Researcher: The target is a Bet v1-like protein from the leotiomyceta fungi, and the binder is a helical minibinder of 63 residues.

Target sequence: MDSASASANRVTGVGWNVNPIEHPMTAAWSLPIEDSEFRSLIRGFQPEAMEDRWMCCTDGPDQQGSIVVHIYRSWTRKEQFQLKAKALTVDGEAGGNGTSGAEITEIKWDRGSEPNEVAEPQAKDLAAMVCRYVLGCKLEAWP

Starting binder: NDLAGLSPEERREMLHYYRKFLGFFQQQRDAAVARGDARAPQDIRDAENMIRFYRRLIQELEQ

The predicted pose of the binder on its target:
């Protein structure tokens, strides 16, 4: 496999000084997604105009087909959410041949500080909106 | 014209999205005010920029 071909349109985030989630909370989040959505998560999003307030880039996939999607505010470079997702295998090992679809498995978010901490349902709803409207990932299994 | 390409349902969904993020950044601003620490002034400015952004988007969809 040619790495240049595999990542031709992929956002890398190289040169951005990002700030990781300061007060992390983690929750399981099981959402099936299509192969095209998985590819969109991997591609990420590079802001191109001042109106673009989000930036996304993705680590992986690893040997098991797992990725970590990082969702940052583009102006401050603060990380607001992480999503873990993995390719689903049909006839083989994870992260490899024969995949048909994928799933999100986990969300991590910045809970913030009292008194206005971010709850898990709110974090899931906000992250889903970034996926839908910034990354083009429909997440039809999430209401 | 292609805000006109949005169905009434798609427009409602976009407004819902913008309002949720407006509320989220209002929470972020209020939390920074409550902390009152050395980072609070910058965090307030950052949140207020996002608040203005989403308010403008909401106004454009409601116009």
């Amino acid at each position: 496999m040619d790495s240049a071909s595999a990542s031709a349109n992929r956002v890398t985030g190289v040169g951005w000084n990002v700030n990781p989630i300061e007060h992390p909370m983690t929750a399981a989040w099981s959402l099936p997604i299509e192969d095209s959505e998985f590819r969109s998560l991997i591609r990420g999003f590079q802001p191109e105009a001042m109106e673009d307030r989000w930036m996304c880039c993705t680590d992986g996939p690893d040997q098991q087909g797992s990725i970590v999607v990082h969702i940052y505010r583009s102006w401050t470079r603060k990380e607001q959410f992480q999503l873990k997702a993995k390719a689903l295998t049909v006839d083989g090992e994870a992260g490899g041949n024969g995949t048909s679809g994928a799933e999100i498995t986990e969300i991590k978010w910045d809970r913030g500080s009292e008194p206005n901490e971010v709850a898990e349902p709110q974090a899931k709803d906000l992250a889903a909106m970034v996926c839908r409207y910034v990354l083009g990932c429909k997440l039809e299994a999430w209401p | 014209n292609d805000l006109a390409g949005l169905s009434p349902e798609e427009r409602r969904e976009m407004l819902h999205y913008y309002r949720k993020f407006l509320g989220f950044f209002q929470q972020q601003r209020d939390a920074a005010v409550a902390r009152g620490d050395a980072r609070a002034p910058q965090d307030i400015r950052d949140a207020e920029n996002m608040i203005r952004f989403y308010r403008r988007l909401i106004q454009e969809l409601e116009q």

Where does it sit?

Modeller: On a largely hydrophobic patch formed by target W54, V118, L126, M129, V130 and Y133, with charged E51, R53 and R73 and the loop around N116 completing the site. Every structure and binding outcome here is computed, not measured.

Researcher: The first candidate is K20W+D46Y. Binder K20 grazes target D125 and L126, while D46 contacts target T76, hydrogen-bonds through its backbone to R73 and forms a salt bridge with K78. Would you expect these swaps to loosen the hold?

Modeller: Yes, the predicted hold is far looser, with no reliable pose. Losing the salt bridge or adding bulky rings could be responsible.

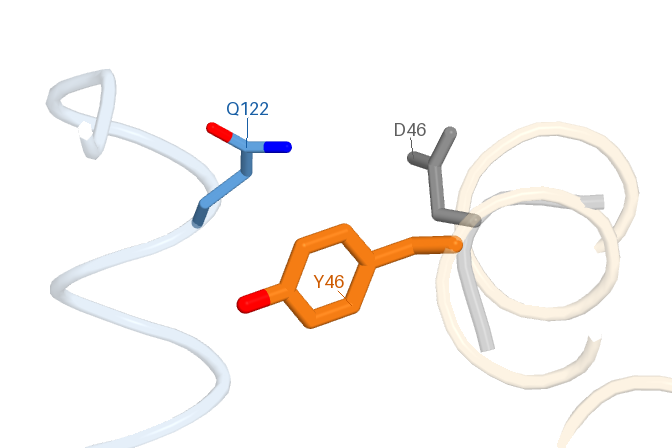
D46Y near target Q122, with the old binder overlaid on the new pose, the old side chain gray, the new orange and target residues blue. In every panel, a dashed line is a polar contact in that particular model; only those that persist from model to model count as bonds in the text.

Researcher: Binder F21 rests on target W54, L126, M129 and V130, and F24 on V118 and L126. How does F21M+F24M stack up against the start?

Modeller: Far behind in predicted binding, with no dependable placement. Flexible methionines may be unable to replace both flat rings at once.

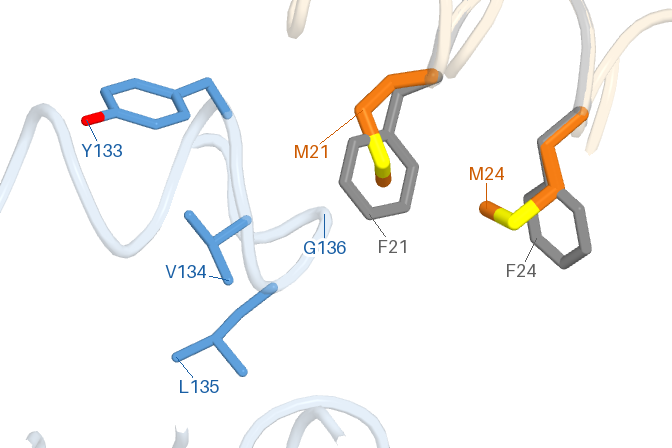
F21M+F24M near target Y133, V134, L135 and G136, with the old binder overlaid on the new pose.

Researcher: Does E13I+Q27T+D30R impair binding? Binder E13 brushes target Y133 and D30 brushes N116, while Q27 contacts target N116 and hydrogen-bonds to Q122.

Modeller: Yes, modelled binding suffers badly and the pose is uncertain. Threonine may be too short to keep glutamine's hydrogen bond, though the other swaps could contribute.

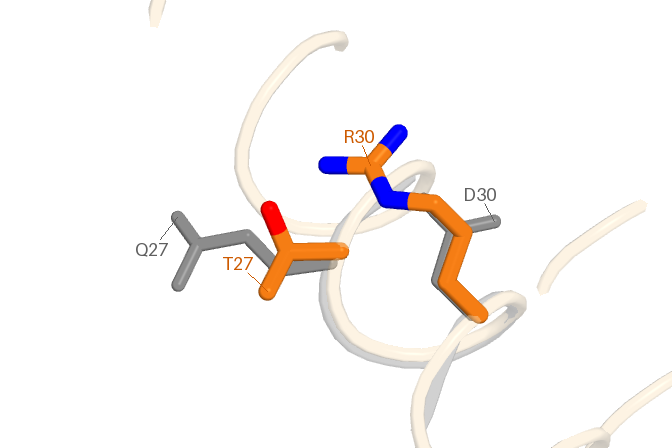
Q27T+D30R, with the old binder overlaid on the new pose.

Researcher: Binder F24 lies against target V118 and L126, and binder R56 sits near the like-charged target R53. Would binding be better or worse after F24W+R56K?

Modeller: Much worse, the predictions say, and no pose is convincing. Lysine keeps the positive charge, and tryptophan may be too large for phenylalanine's place.

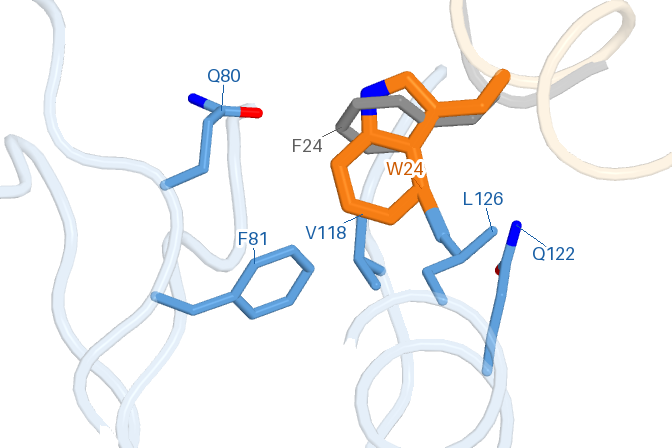
F24W with target Q80, F81, V118, Q122 and L126.

Researcher: Binder E13 only skims target Y133, while M14 leans on it. Would you expect E13G+M14L to loosen the hold?

Modeller: No, the predicted hold tightens, making this the best design so far. The G13 backbone hydrogen-bonds to target Y133, L14 rests on that ring, and binder H16 meets target M129, although D46 loses its bond to target R73. Removing glutamate's side chain may let the helix settle closer, but leucine could also help.

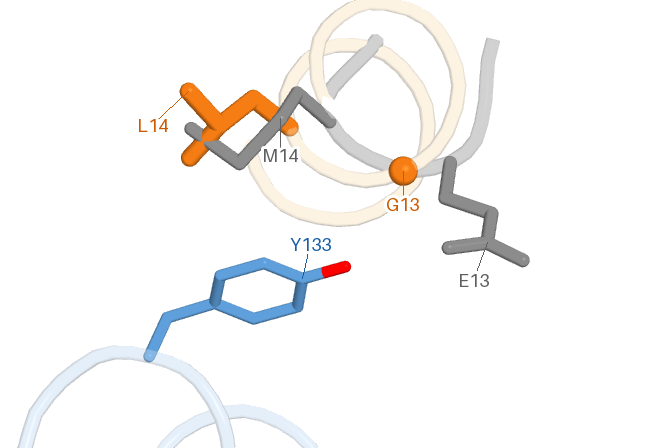
E13G+M14L with target Y133.

Researcher: From there, G13S+L14M+R35S changes both those partners of target Y133, plus binder R35, which touches target S113. How does it compare?

Modeller: It falls far behind in computed binding. S13 and M14 only graze target Y133, S35 has no steady partner, and binder H16 leaves target M129. That suggests a close fit around Y133 matters, though the lost loop contact may count too.

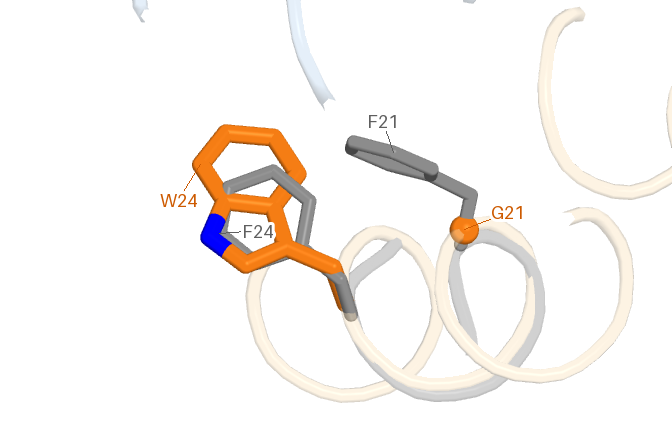
F21G+F24W, with the old binder overlaid on the new pose.

Researcher: That skips a candidate that comes just before it, built on the same design: F21G+F24W+R56E. Binder F21 covers target W54, L126 and V130, F24 covers V118 and L126, and R56 is near target R53. Does it impair binding?

Modeller: Yes, predicted binding is severely impaired, with no trustworthy pose. Glycine strips away a hydrophobic anchor and tryptophan may crowd its site, probably outweighing any benefit from reversing the charge. Neither candidate is kept.

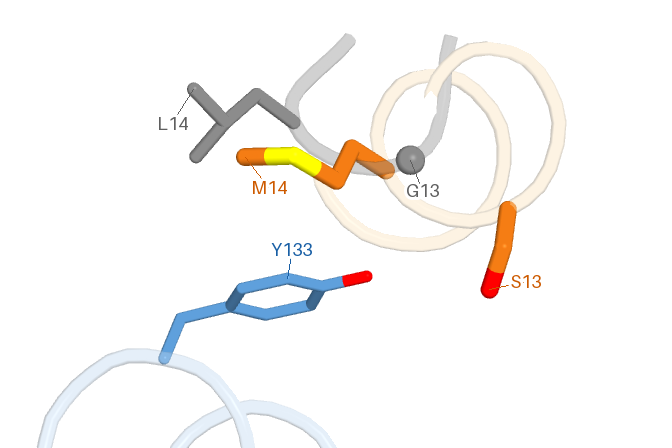
G13S+L14M with target Y133.

Researcher: Binder Y17 lies on target M129 and Y133, and R35 on S113. Would binding be better or worse after Y17F+R35Q?

Modeller: Better, as modelled, and both swaps carry forward. F17 keeps the same partners, Q35 keeps target S113 and adds a hydrogen bond to the E114 backbone, and the binder's Q27 backbone bonds to target N116. Either a less polar ring or the added loop bonds could explain the gain.

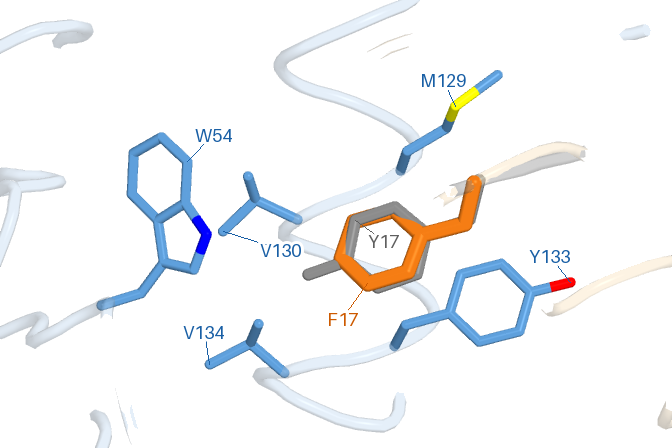
Y17F with target W54, M129, V130, Y133 and V134.

Researcher: Binder F21 still covers target W54, L126 and V130, and F24 now touches Q80, V118 and L126. Should F21E+F24N loosen the hold?

Modeller: Yes, it is predicted to loosen greatly, leaving no settled pose. Burying charged or polar groups against this greasy patch probably costs too much of their contact with water.

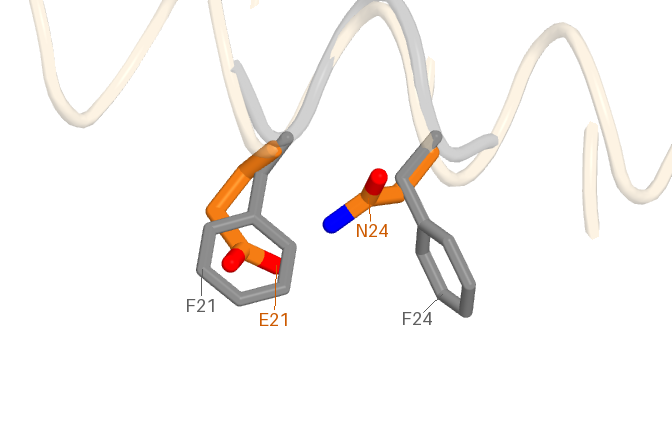
F21E+F24N, with the old binder overlaid on the new pose.

Researcher: Binder Q35 engages target S113 and E114, M50 rests on target R53, and L57 has no steady partner. How does Q35R+M50E+L57K stack up against the best design so far?

Modeller: Ahead in predicted binding, so all these swaps stay. E50 forms a salt bridge with target R53, and K57 with target E51. R35 keeps S113 without the E114 bond, and binder Q27 now bonds to the target's N116 backbone instead of using its own. Complementary charges are the likeliest benefit, though neither bridge is tested alone.

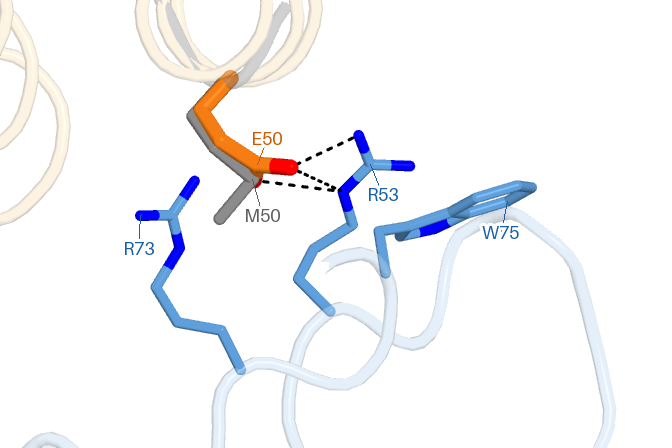
M50E with target R53, R73 and W75.

Researcher: Does F17S+E50R+Y54F impair binding? Binder F17 contacts target M129 and Y133, E50 pairs with target R53, and binder Y54 hydrogen-bonds to target W54.

Modeller: Yes, computed binding drops sharply and the placement is unreliable. Each swap has a plausible cost: a lost ring, a positive charge facing arginine, and a missing hydroxyl.

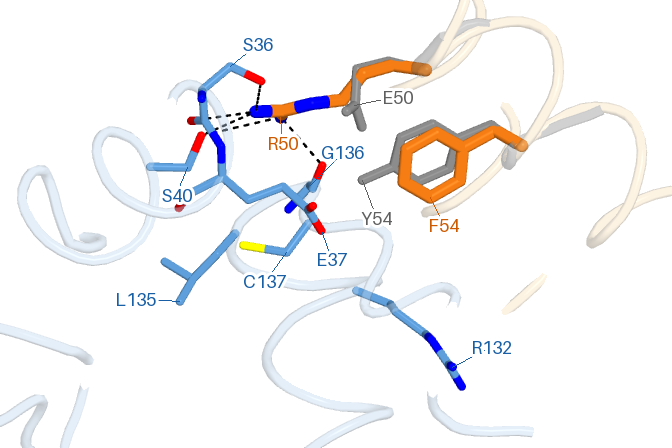
E50R+Y54F near target S36, E37, R132 and L135, with the old binder overlaid on the new pose.

Researcher: Binder L14 touches target Y133, F17 touches M129 and Y133, and F21 touches W54, L126 and V130. Better or worse after L14Y+F17L+F21W?

Modeller: Worse, by prediction. Y14 and L17 keep those partners, W21 trades target L126 for M129, and binder K20 also reaches M129. Binder Y54 loses its bond to target W54, perhaps because the redistributed bulk shifts the fit.

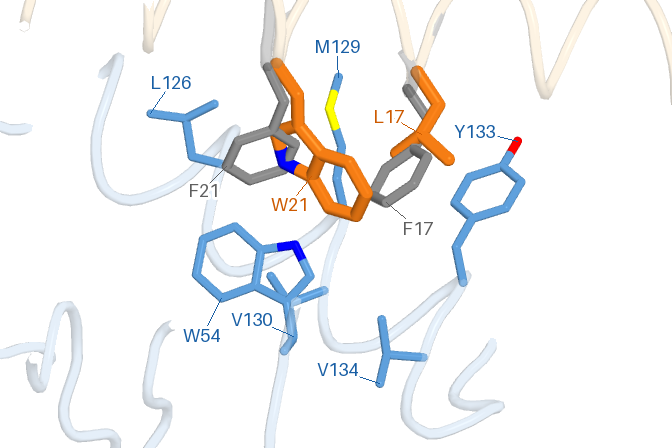
F17L+F21W with target W54, L126, M129, V130, Y133 and V134.

Researcher: Binder F17 sits on target M129 and Y133, F25 on W54 and R73, and F53 on E51 and R53. Would you expect F17W+F25A+F53W to loosen the hold?

Modeller: Yes, the modelled hold is much looser. W17 additionally reaches target W54, V130 and V134, W53 keeps its partners, and binder K20 and F21 meet target M129. But A25 loses contact, and the binder's Y54 hydrogen bond and K57 salt bridge disappear. Extra packing apparently cannot repay those losses.

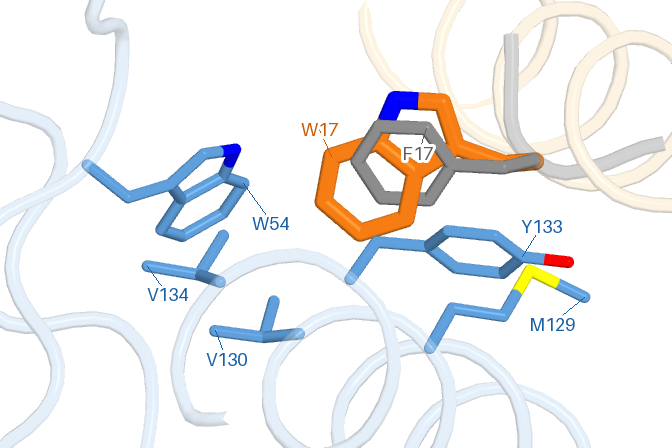
F17W with target W54, M129, V130, Y133 and V134.

Researcher: Binder D46 touches target T76, F53 lies along target E51 and R53, and K57 pairs with E51. How does D46W+F53K+K57R compare with the best design so far?

Modeller: Far behind in expected binding. W46 contacts target W75 and T76, and K53 touches target R53 and bonds to the E51 backbone. However, R57 hardly reaches E51, and binder Y54 loses its hydrogen bond. The broken salt bridge and a positive charge beside R53 may both hurt.

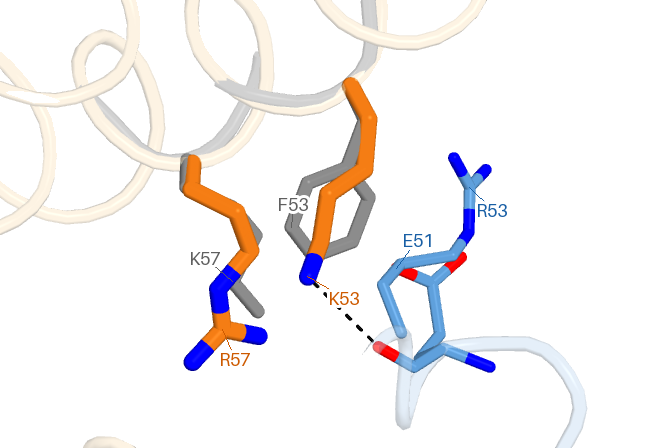
F53K+K57R with target E51 and R53.

Researcher: Does F21M+D46E impair binding, given that binder F21 covers target W54, L126 and V130, and D46 touches T76?

Modeller: No, predicted binding is about the same, though the swaps are not kept. M21 retains only target W54, while E46 keeps T76 and forms a salt bridge with target K78. That bridge may offset the reduced packing.

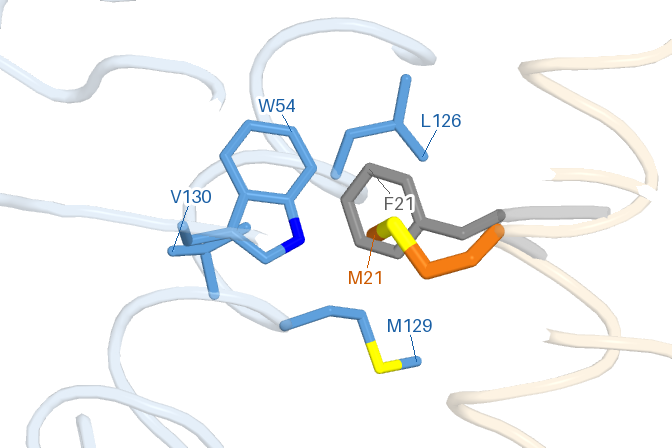
F21M with target W54, L126, M129 and V130.

Researcher: Binder A34 nestles against target P115, and E50 pairs with target R53. Would binding be better or worse after A34L+E50V?

Modeller: Far worse in the predictions, with no credible pose. Valine cannot form the salt bridge, and leucine may crowd the loop.

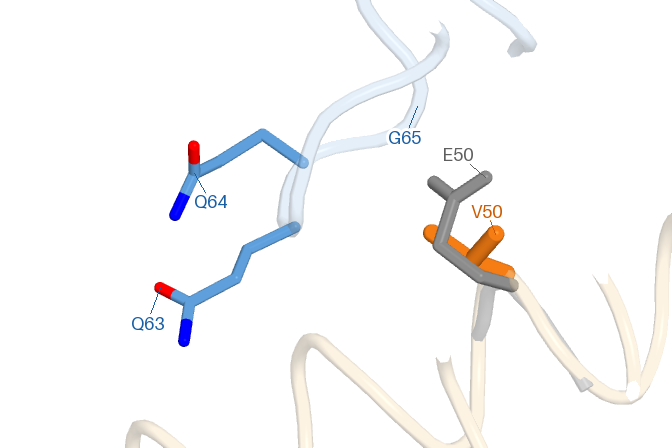
E50V near target Q63, Q64 and G65, with the old binder overlaid on the new pose.

Researcher: Binder F17 rests on target M129 and Y133, and F25 on W54 and R73. Would F17Y+F25S loosen the hold?

Modeller: No, the predicted hold is roughly unchanged, and the best design so far stands. S25 only brushes target R73, while Y17 keeps its packing and hydrogen-bonds to target W54 in place of binder Y54. Binder F21 gains target M129, and A31 gains N116. Together these may compensate for the missing ring.

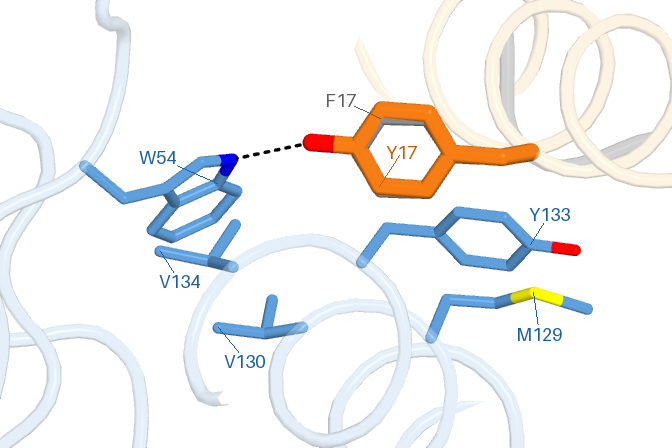
F17Y with target W54, M129, V130, Y133 and V134.

Researcher: Which design is best overall?

Modeller: The one carrying E13G+M14L+Y17F+M50E+L57K, with position 35 back at arginine. It has a confident modelled interface and is predicted to bind far better than the start.

Final binder: NDLAGLSPEERRGLLHFYRKFLGFFQQQRDAAVARGDARAPQDIRDAENEIRFYRRKIQELEQ

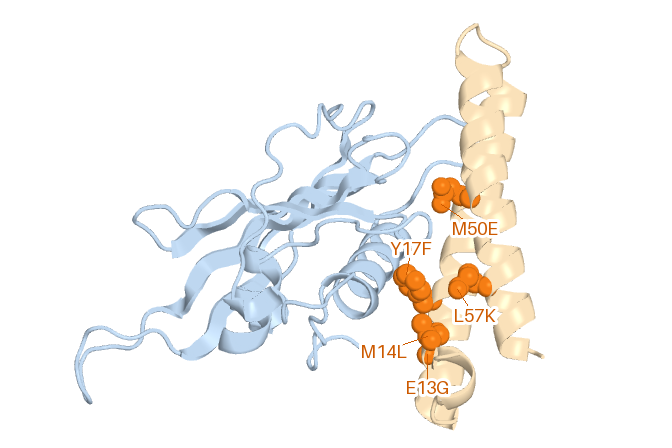
The final complex, with the target pale blue, the binder pale orange and side chains that differ from the start as orange spheres.

Researcher: What does this target want from a binder?

Modeller: Since the swaps come in groups, individual roles are inferred. On the binder's first helix, the predictions favor phenylalanines at 17, 21 and 24 over the hydrophobic patch, G13 with L14 against target Y133, and Q27 bonding to target Q122 and the N116 loop. On the second, they favor acidic E50 facing target R53, basic K57 facing target E51, F53 lying along both target residues, and Y54 bonding to target W54.

Methionine at binder position 21 and serine at 25 appear tolerable when other contacts are gained. The predictions argue against replacing F24, making 21 and 24 polar together, removing the acid at 50, or crowding the interface with tryptophans.